# Antibody variants against a DUF3870 domain-containing protein

The starting design was an antibody Fv modelled against a DUF3870 domain-containing protein from Actinomycetota. All structures and binding outcomes in this document were predicted computationally, not measured.

Target: MESVCINTYLFSGYARLPHDVSHQPVNARVGVVLEVDETGMIVGVSSTLLTELARDYLARLLCGRSVITERQEMESLVRRRYRGHSQGALIFALRRVFEAVDQSPIVIETQAP

Starting design: VH: QVQLQESGPGLVKPSETLSLTCTVSGFSMSEQHLHWVRQAPGKGLEWLGVILVGGWPFYNTPFTSRLTISVDTSKNQFSLKLSSVTAADTAVYYCARGEGNAFDHWGQGTLVTVSS VL: EIVLTQSPDFQSVTPKEKVTITCRASQSVDKNLHWYQQKPDQSPKLLIKHATTLESGIPSRFSGSGSGTDFTLTINSLEAEDAATYYCQQYSNQQITFGQGTKLEIK

Computed backbone of the complex, before any changes:
């Protein structure tokens, strides 16, 4: 029996890729999905990046970081280290995730009596 | 009740690999972050590394070339391997549970002496 | 690397007095600062988490304050059993560090 009581939240954010009509789908998007514990620590990362290496690399950059206190550092890491075509879209997708965190129990629940 | 217990050899020869196991009970290893911390005799606490809930390991920077932390969920165990040990690695080794980034439960610790 | 500097390194105190221990971080750690008590030959014990939150089962004479870089652990009306070494700990940038420790002895 798998006894799992996971006190984590899942957040996602999506952004459009720069458009190139010769080789790209019209609605190409990059998604970032973060699993976050109650303290704001990232414990899992998933993305819509096409290759397993790219998805895994993003996870290595972000896991163990705080979505509360390390937002600027995470954006900086993606800007410096992720040199692929999707860099800009990844940063915007991350910002969508941060907005979702701000509306979540992680930030709001401390005000619930 | 949450318990963590370290086990392994108390004496390791220089240049060999230090290997320890922490057996956990009272919680699921898939729920909590699992850490190793050590303390040289008469000295302060030194964090070695963690394996996060999702299975990602992170190590204290000076140990990245020598340290491996791994998990065996079927045995409720996680382990530490520290290669190429010297006398400077003599310490009490603790396993600890992290709820977030604070260590709310600790093992009792096990002394490992590195000596010829 | 974030360095945590505790003050004082050592203090000999009289029972019932108020004791203050400080921890200064070399960079902001927001509220990701925790305090531990370690008695001789024992494992550390979590006292305060997230700078100010008292851990369940810890006596109310212990309190924590601070945010950013300057943090304080306070023991109101020291008890004899509080003779121990106290450590602060932070988490940032996938790294955990401890302060060097503050040893309290009872006169």

Residues are numbered sequentially along each chain. Heavy-chain H33 lay against target strand residues D37, M41 and V43, while CDR-H2 covered the target's helical A59 and R60 and its loop residue C63. Light-chain CDR-L3 hydrogen-bonded along the target's C63–R65 loop. Each mutant was compared with its parent, the best design at that point.

## CDR-H2 and CDR-L3 around the target's C63 loop

Heavy-chain G54M+W56Q replaced a glycine that grazed target V43 and a tryptophan resting on target A59, R60 and C63. The mutant scored below the parent. It had no reliable pose, and the effects of added bulk at 54 and a lost ring at 56 could not be separated.

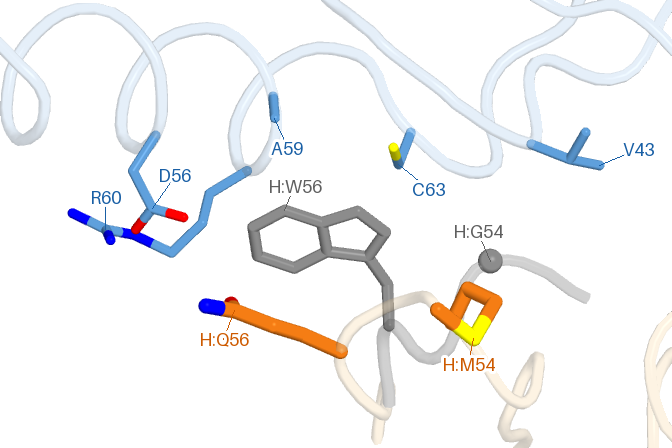
Heavy-chain G54M+W56Q overlaid on the parent's pose, with old side chains gray, new ones orange, and target V43, D56, A59, R60 and C63 blue. Here and below, any dashes link polar atoms that lie close in one sampled model; the text follows the consensus of the predictions, so the two can differ.

Light-chain Y91T removed a tyrosine that lay against target M41 and G64 and hydrogen-bonded to the G64 backbone. Computed binding went down. The pose was uncertain, but threonine was probably too short to supply both the packing and the bond.

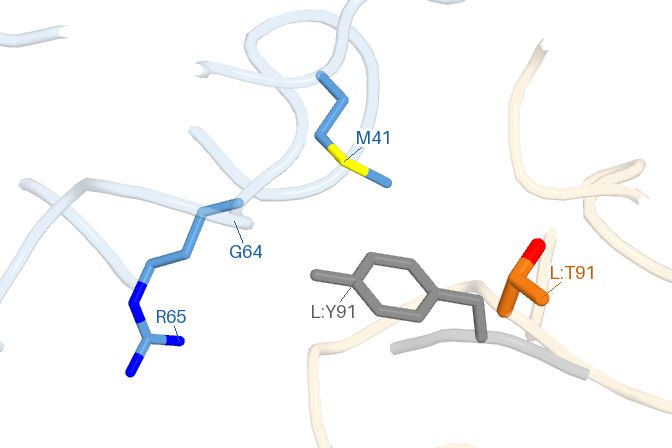
Light-chain Y91T on the parent's pose, with target M41, G64 and R65.

Heavy-chain V53I+W56F lengthened a valine that only brushed target V43 and shrank the ring on target A59, R60 and C63. This mutant was predicted to bind more tightly and became the parent. I53 now packed against V43, and F56 kept the tryptophan's partners. The extra methyl group may have filled a gap, although neither mutation was tested alone.

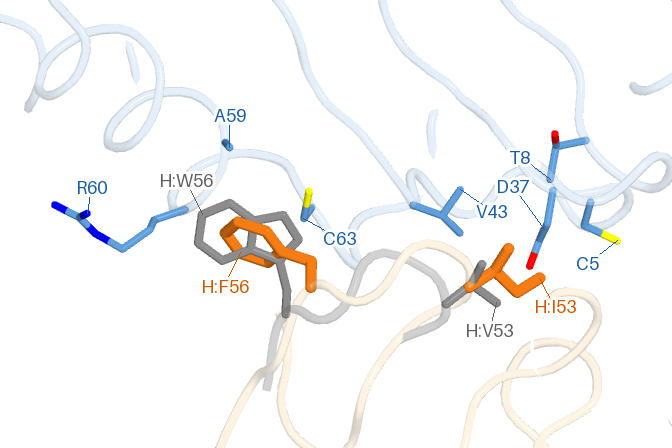
Heavy-chain V53I+W56F with target V43, A59, R60 and C63.

Heavy-chain I53V+G54L shortened the side chain on target V43 again and replaced a glycine that had no stable contact. It scored far below the parent. No dependable pose emerged; lost packing or a loop that needed glycine's flexibility could have been responsible.

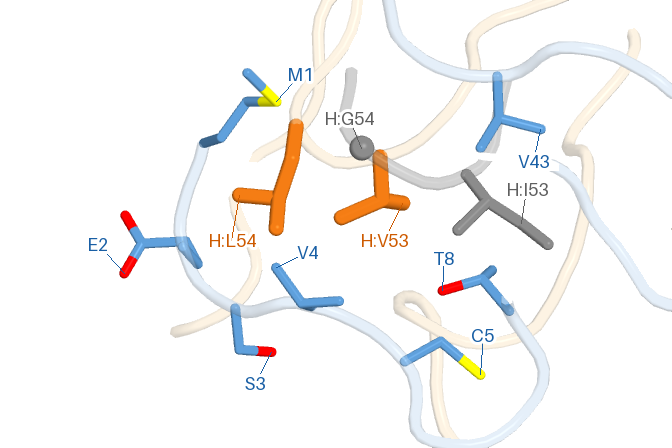
Heavy-chain I53V+G54L on the parent's pose, near target C5, T8 and V43.

Light-chain I96W enlarged a residue with no consistent target contact. Computed binding was about unchanged, and the parent stayed. W96 reached target M41 and light-chain Q94 met target G64, but Q94 lost its hydrogen bond to target R65 and heavy-chain L52 left target C63. Gains and losses may have cancelled.

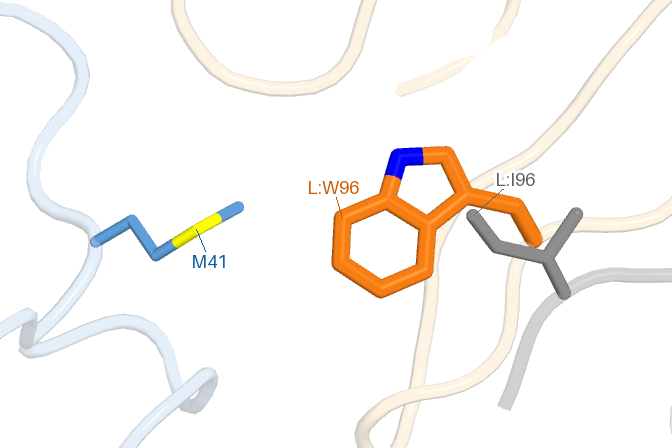
Light-chain I96W beside target M41.

Heavy-chain G54I + light-chain Y91S changed the noncontacting glycine and the tyrosine that bridged target M41 and the G64 backbone. The calculation strongly disfavored the pair. Its placement was unreliable, though the result fitted the earlier loss from shortening Y91.

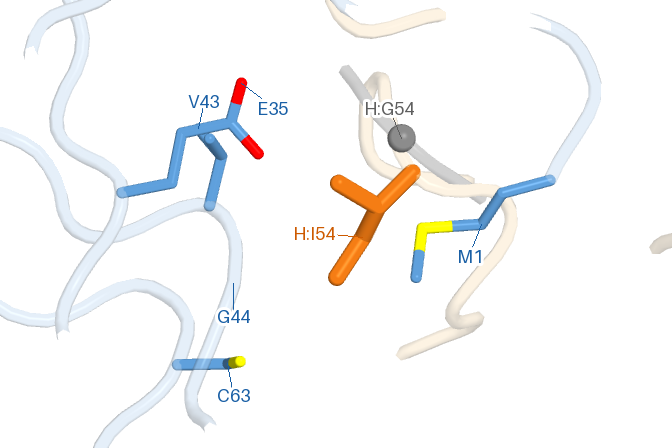
Heavy-chain G54I on the parent's pose, near target E35, V43, G44 and C63.

## The heavy chain along the strands and helix

Heavy-chain H33R+G100V replaced the histidine that hydrogen-bonded to target D37 and touched M41 and V43, plus a glycine skimming target D37, T39 and M41. The mutant was expected to be a much weaker binder. No pose was convincing. Arginine can pair with aspartate, but the two larger side chains may have crowded this patch.

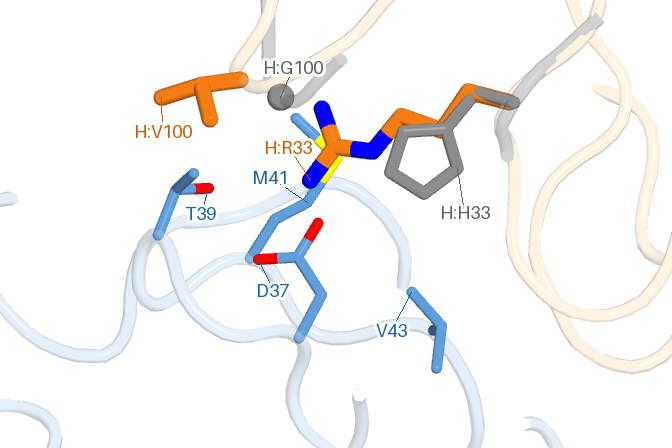
Heavy-chain H33R+G100V on the parent's pose, with target D37, T39, M41 and V43.

Heavy-chain F58W enlarged the ring lying on target C63 and G64. Computed binding fell steeply. The pose was doubtful, and the indole plausibly lacked room so close to the target backbone.

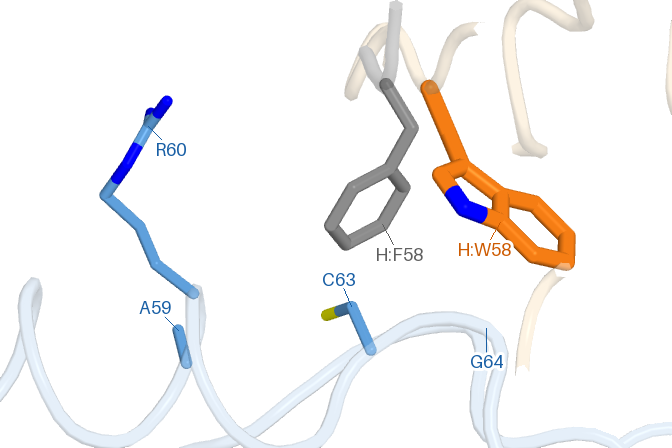
Heavy-chain F58W with target A59, R60, C63 and G64.

Heavy-chain S30G+F56Y removed a noncontacting serine and added a hydroxyl to the ring on target A59, R60 and C63. It scored about level with the parent and was not kept. G30 made no lasting contact, and Y56 held R60 and C63 without A59, suggesting some latitude among aromatics on this helix.

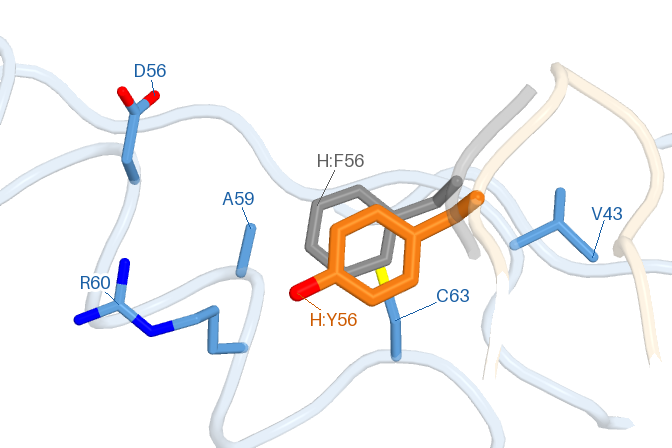
Heavy-chain F56Y with target A59, R60 and C63.

Heavy-chain F58V + light-chain Y91S removed the ring on target C63 and G64 and the tyrosine linking target M41 and G64. The pair was predicted to bind far more weakly. It could not be placed reliably, and since losing Y91 might have sufficed, it said little about V58.

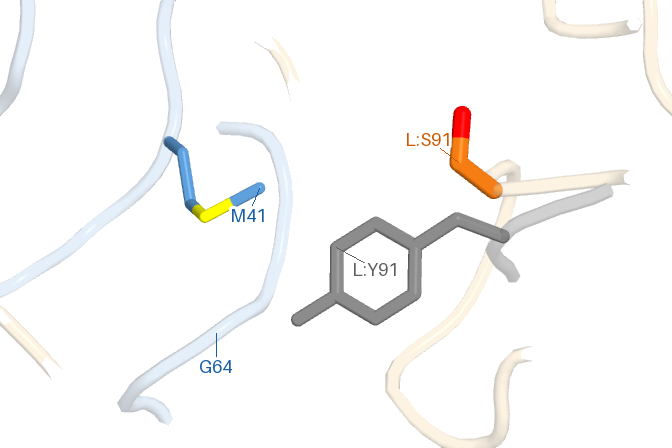
Light-chain Y91S on the parent's pose, with target M41 and G64.

Heavy-chain F58L swapped the ring on target C63 and G64 for a smaller aliphatic side chain. It scored far above the parent and took its place. L58 only grazed those residues, while heavy-chain L52 gained packing on target V43. Together with F58W, this suggested that less bulk at 58 let neighboring residues settle against the target.

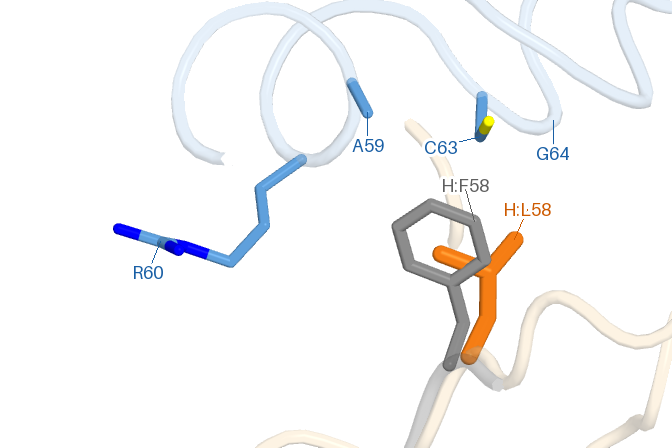
Heavy-chain F58L with target A59, R60, C63 and G64.

Heavy-chain L52I+L58V changed one leucine seated on target V43 and C63 and another just reaching target C63 and G64. Computed binding dropped sharply. The pose was unresolved; both replacements branch close to the backbone, and either may have fitted poorly.

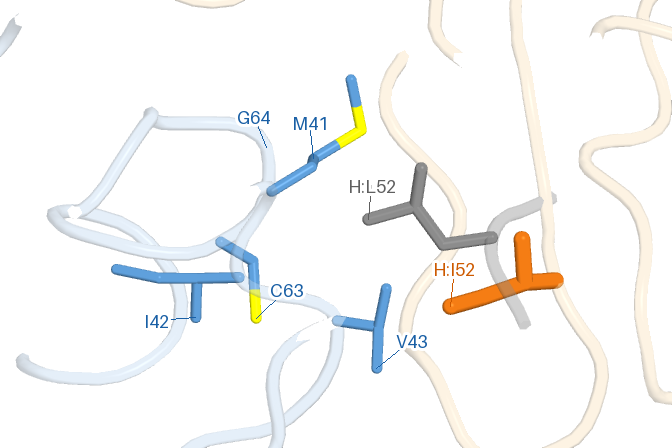
Heavy-chain L52I on the parent's pose, with target M41, V43, C63 and G64.

## The light-chain loops and their heavy-chain neighbors

Heavy-chain L58K + light-chain Y91V put a charge where leucine brushed target C63 and G64, and removed the tyrosine that covered target M41 and bonded to G64. The mutant was heavily disfavored by the calculation. It adopted a different pose, with K58 skimming target I68, I106 and V107, and V91 against target I108 and T110. The original site had probably lost an anchor.

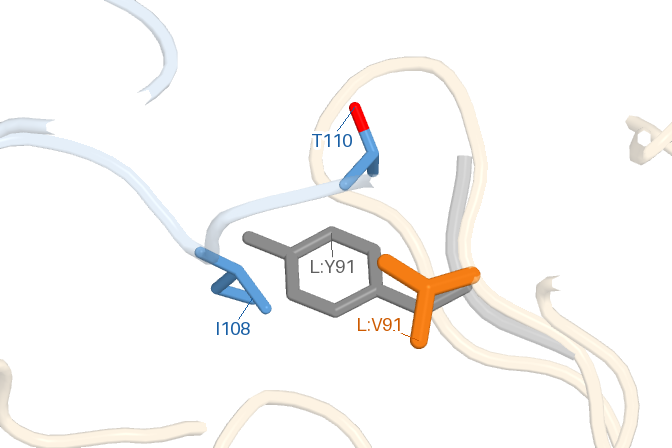
Light-chain Y91V with target I108 and T110, the parent overlaid on the mutant's pose.

Heavy-chain H33M + light-chain Y91Q replaced two rings that flanked target M41 and hydrogen-bonded to target D37 and G64, respectively. It scored far below the parent. The modelled antibody moved here too, putting M33 on target T69 and R71 and Q91 on T69. These flexible side chains apparently could not reproduce the rings' combination of packing and directed bonds.

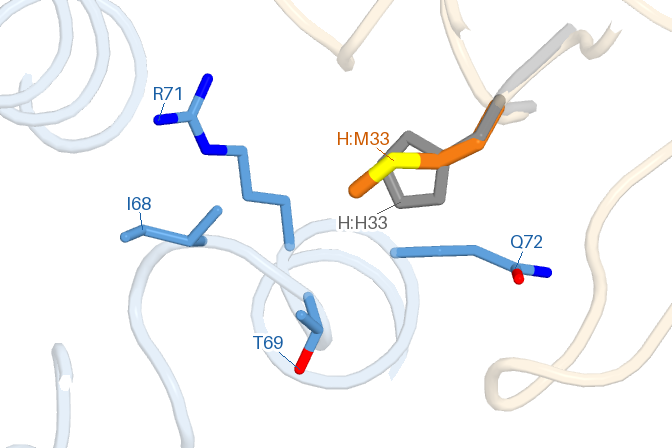
Heavy-chain H33M with target I68, T69, R71 and Q72, the parent overlaid on the mutant's pose.

Light-chain Q94R changed a glutamine that hydrogen-bonded to target R65 and to the backbone of target R60 and C63. The calculation had no clear preference, so the parent remained. R94 kept the backbone bonds and lay along target G64 and R65, where the nearby positive charge may have offset any added packing. Heavy-chain E31 also lost its packing on target N7.

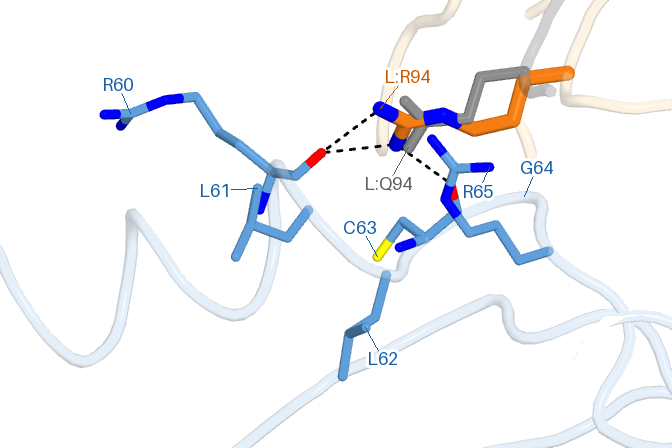
Light-chain Q94R beside target R60 through R65.

Light-chain D30T+I96W replaced an aspartate that lightly touched target T69 and the noncontacting isoleucine. Computed binding went up, and both mutations were carried forward. T30 packed against T69 and W96 against target M41, while light-chain Y91 gained packing and a backbone hydrogen bond at target S66. Heavy-chain E31 no longer packed on target N7. The light chain seemed more closely seated, but W96 alone had been neutral in an earlier parent, so neither mutation could be credited separately.

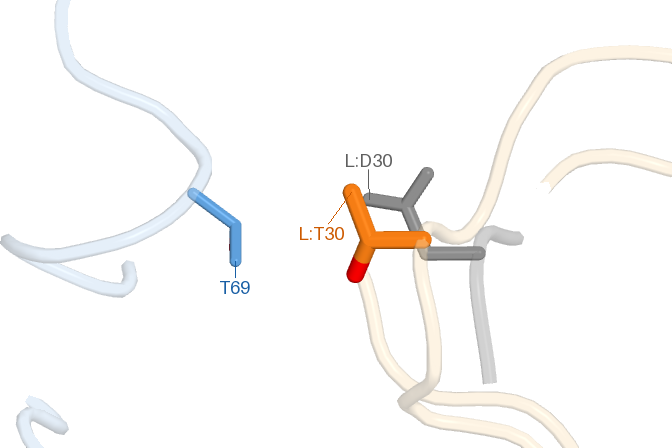
Light-chain D30T beside target T69.

## CDR-H2 and CDR-H3

Heavy-chain P57T replaced a proline that made no persistent target contact. Predicted binding hardly moved, and the parent was retained. T57 also stayed clear of the target. Heavy-chain L52 lost packing on target C63 and light-chain Y91 on target S66, so the contacts did not explain the level result.

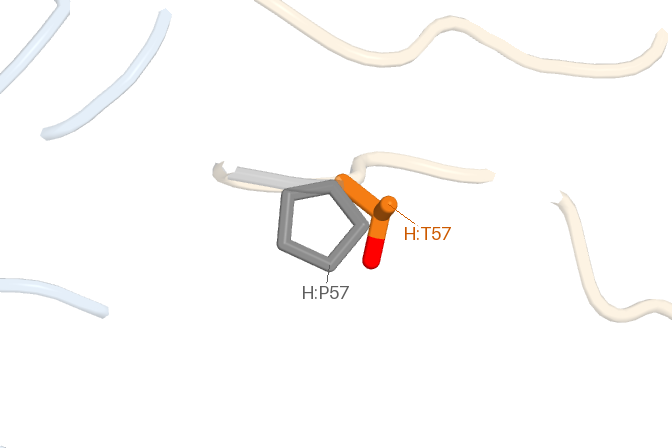
Heavy-chain P57T, with no target residue near enough to draw.

Heavy-chain L52T+N101M changed the leucine on target V43 and C63 and an asparagine at the edge of target M41. This mutant was expected to be a far weaker binder. Its pose was uncertain. Smaller, polar threonine may have given up hydrophobic packing, though M101 could also have contributed.

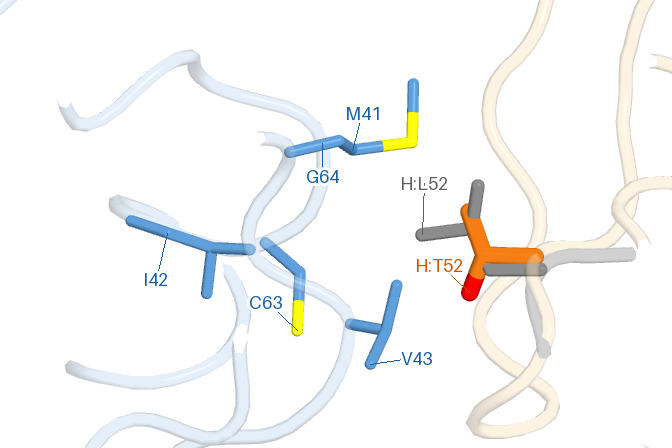
Heavy-chain L52T with target M41, V43, C63 and G64.

## The whole interface

The best design carried heavy-chain V53I+W56F+F58L and light-chain D30T+I96W. It scored far above the starting design, with a confidently predicted interface.

Best design: VH: QVQLQESGPGLVKPSETLSLTCTVSGFSMSEQHLHWVRQAPGKGLEWLGVILIGGFPLYNTPFTSRLTISVDTSKNQFSLKLSSVTAADTAVYYCARGEGNAFDHWGQGTLVTVSS VL: EIVLTQSPDFQSVTPKEKVTITCRASQSVTKNLHWYQQKPDQSPKLLIKHATTLESGIPSRFSGSGSGTDFTLTINSLEAEDAATYYCQQYSNQQWTFGQGTKLEIK

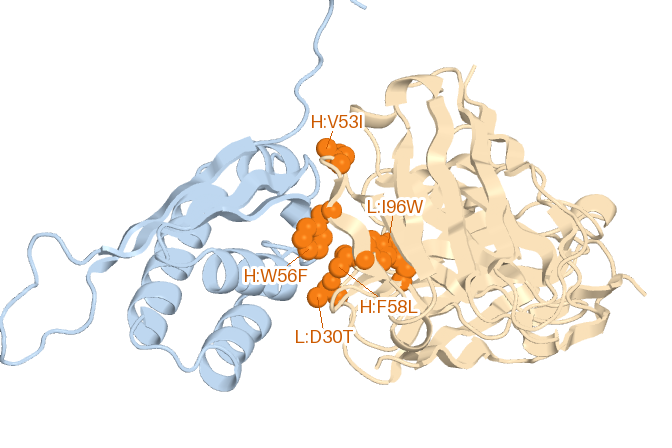
The final complex, with the target pale blue, the antibody pale orange and side chains that differ from the start as orange spheres.

The predictions favored hydrophobic cover over target M41, V43 and C63, bordered by hydrogen bonds. On the heavy chain, that meant histidine at 33 bonding to target D37, leucine at 52 and isoleucine at 53 on target V43, an aromatic at 56 against the helix, and leucine in preference to a ring at 58. On the light chain, it meant Y91 spanning target M41 and the G64 and S66 backbone, polar N93 and Q94 bonding around target R65, and T30 with W96 reaching target T69 and M41.

The calculation disfavored shortening light-chain Y91 and placing tryptophan at heavy-chain 58. Every mutant that replaced heavy-chain H33, L52 or G54 also scored lower, though always with a second mutation, so the case for keeping those residues was less direct.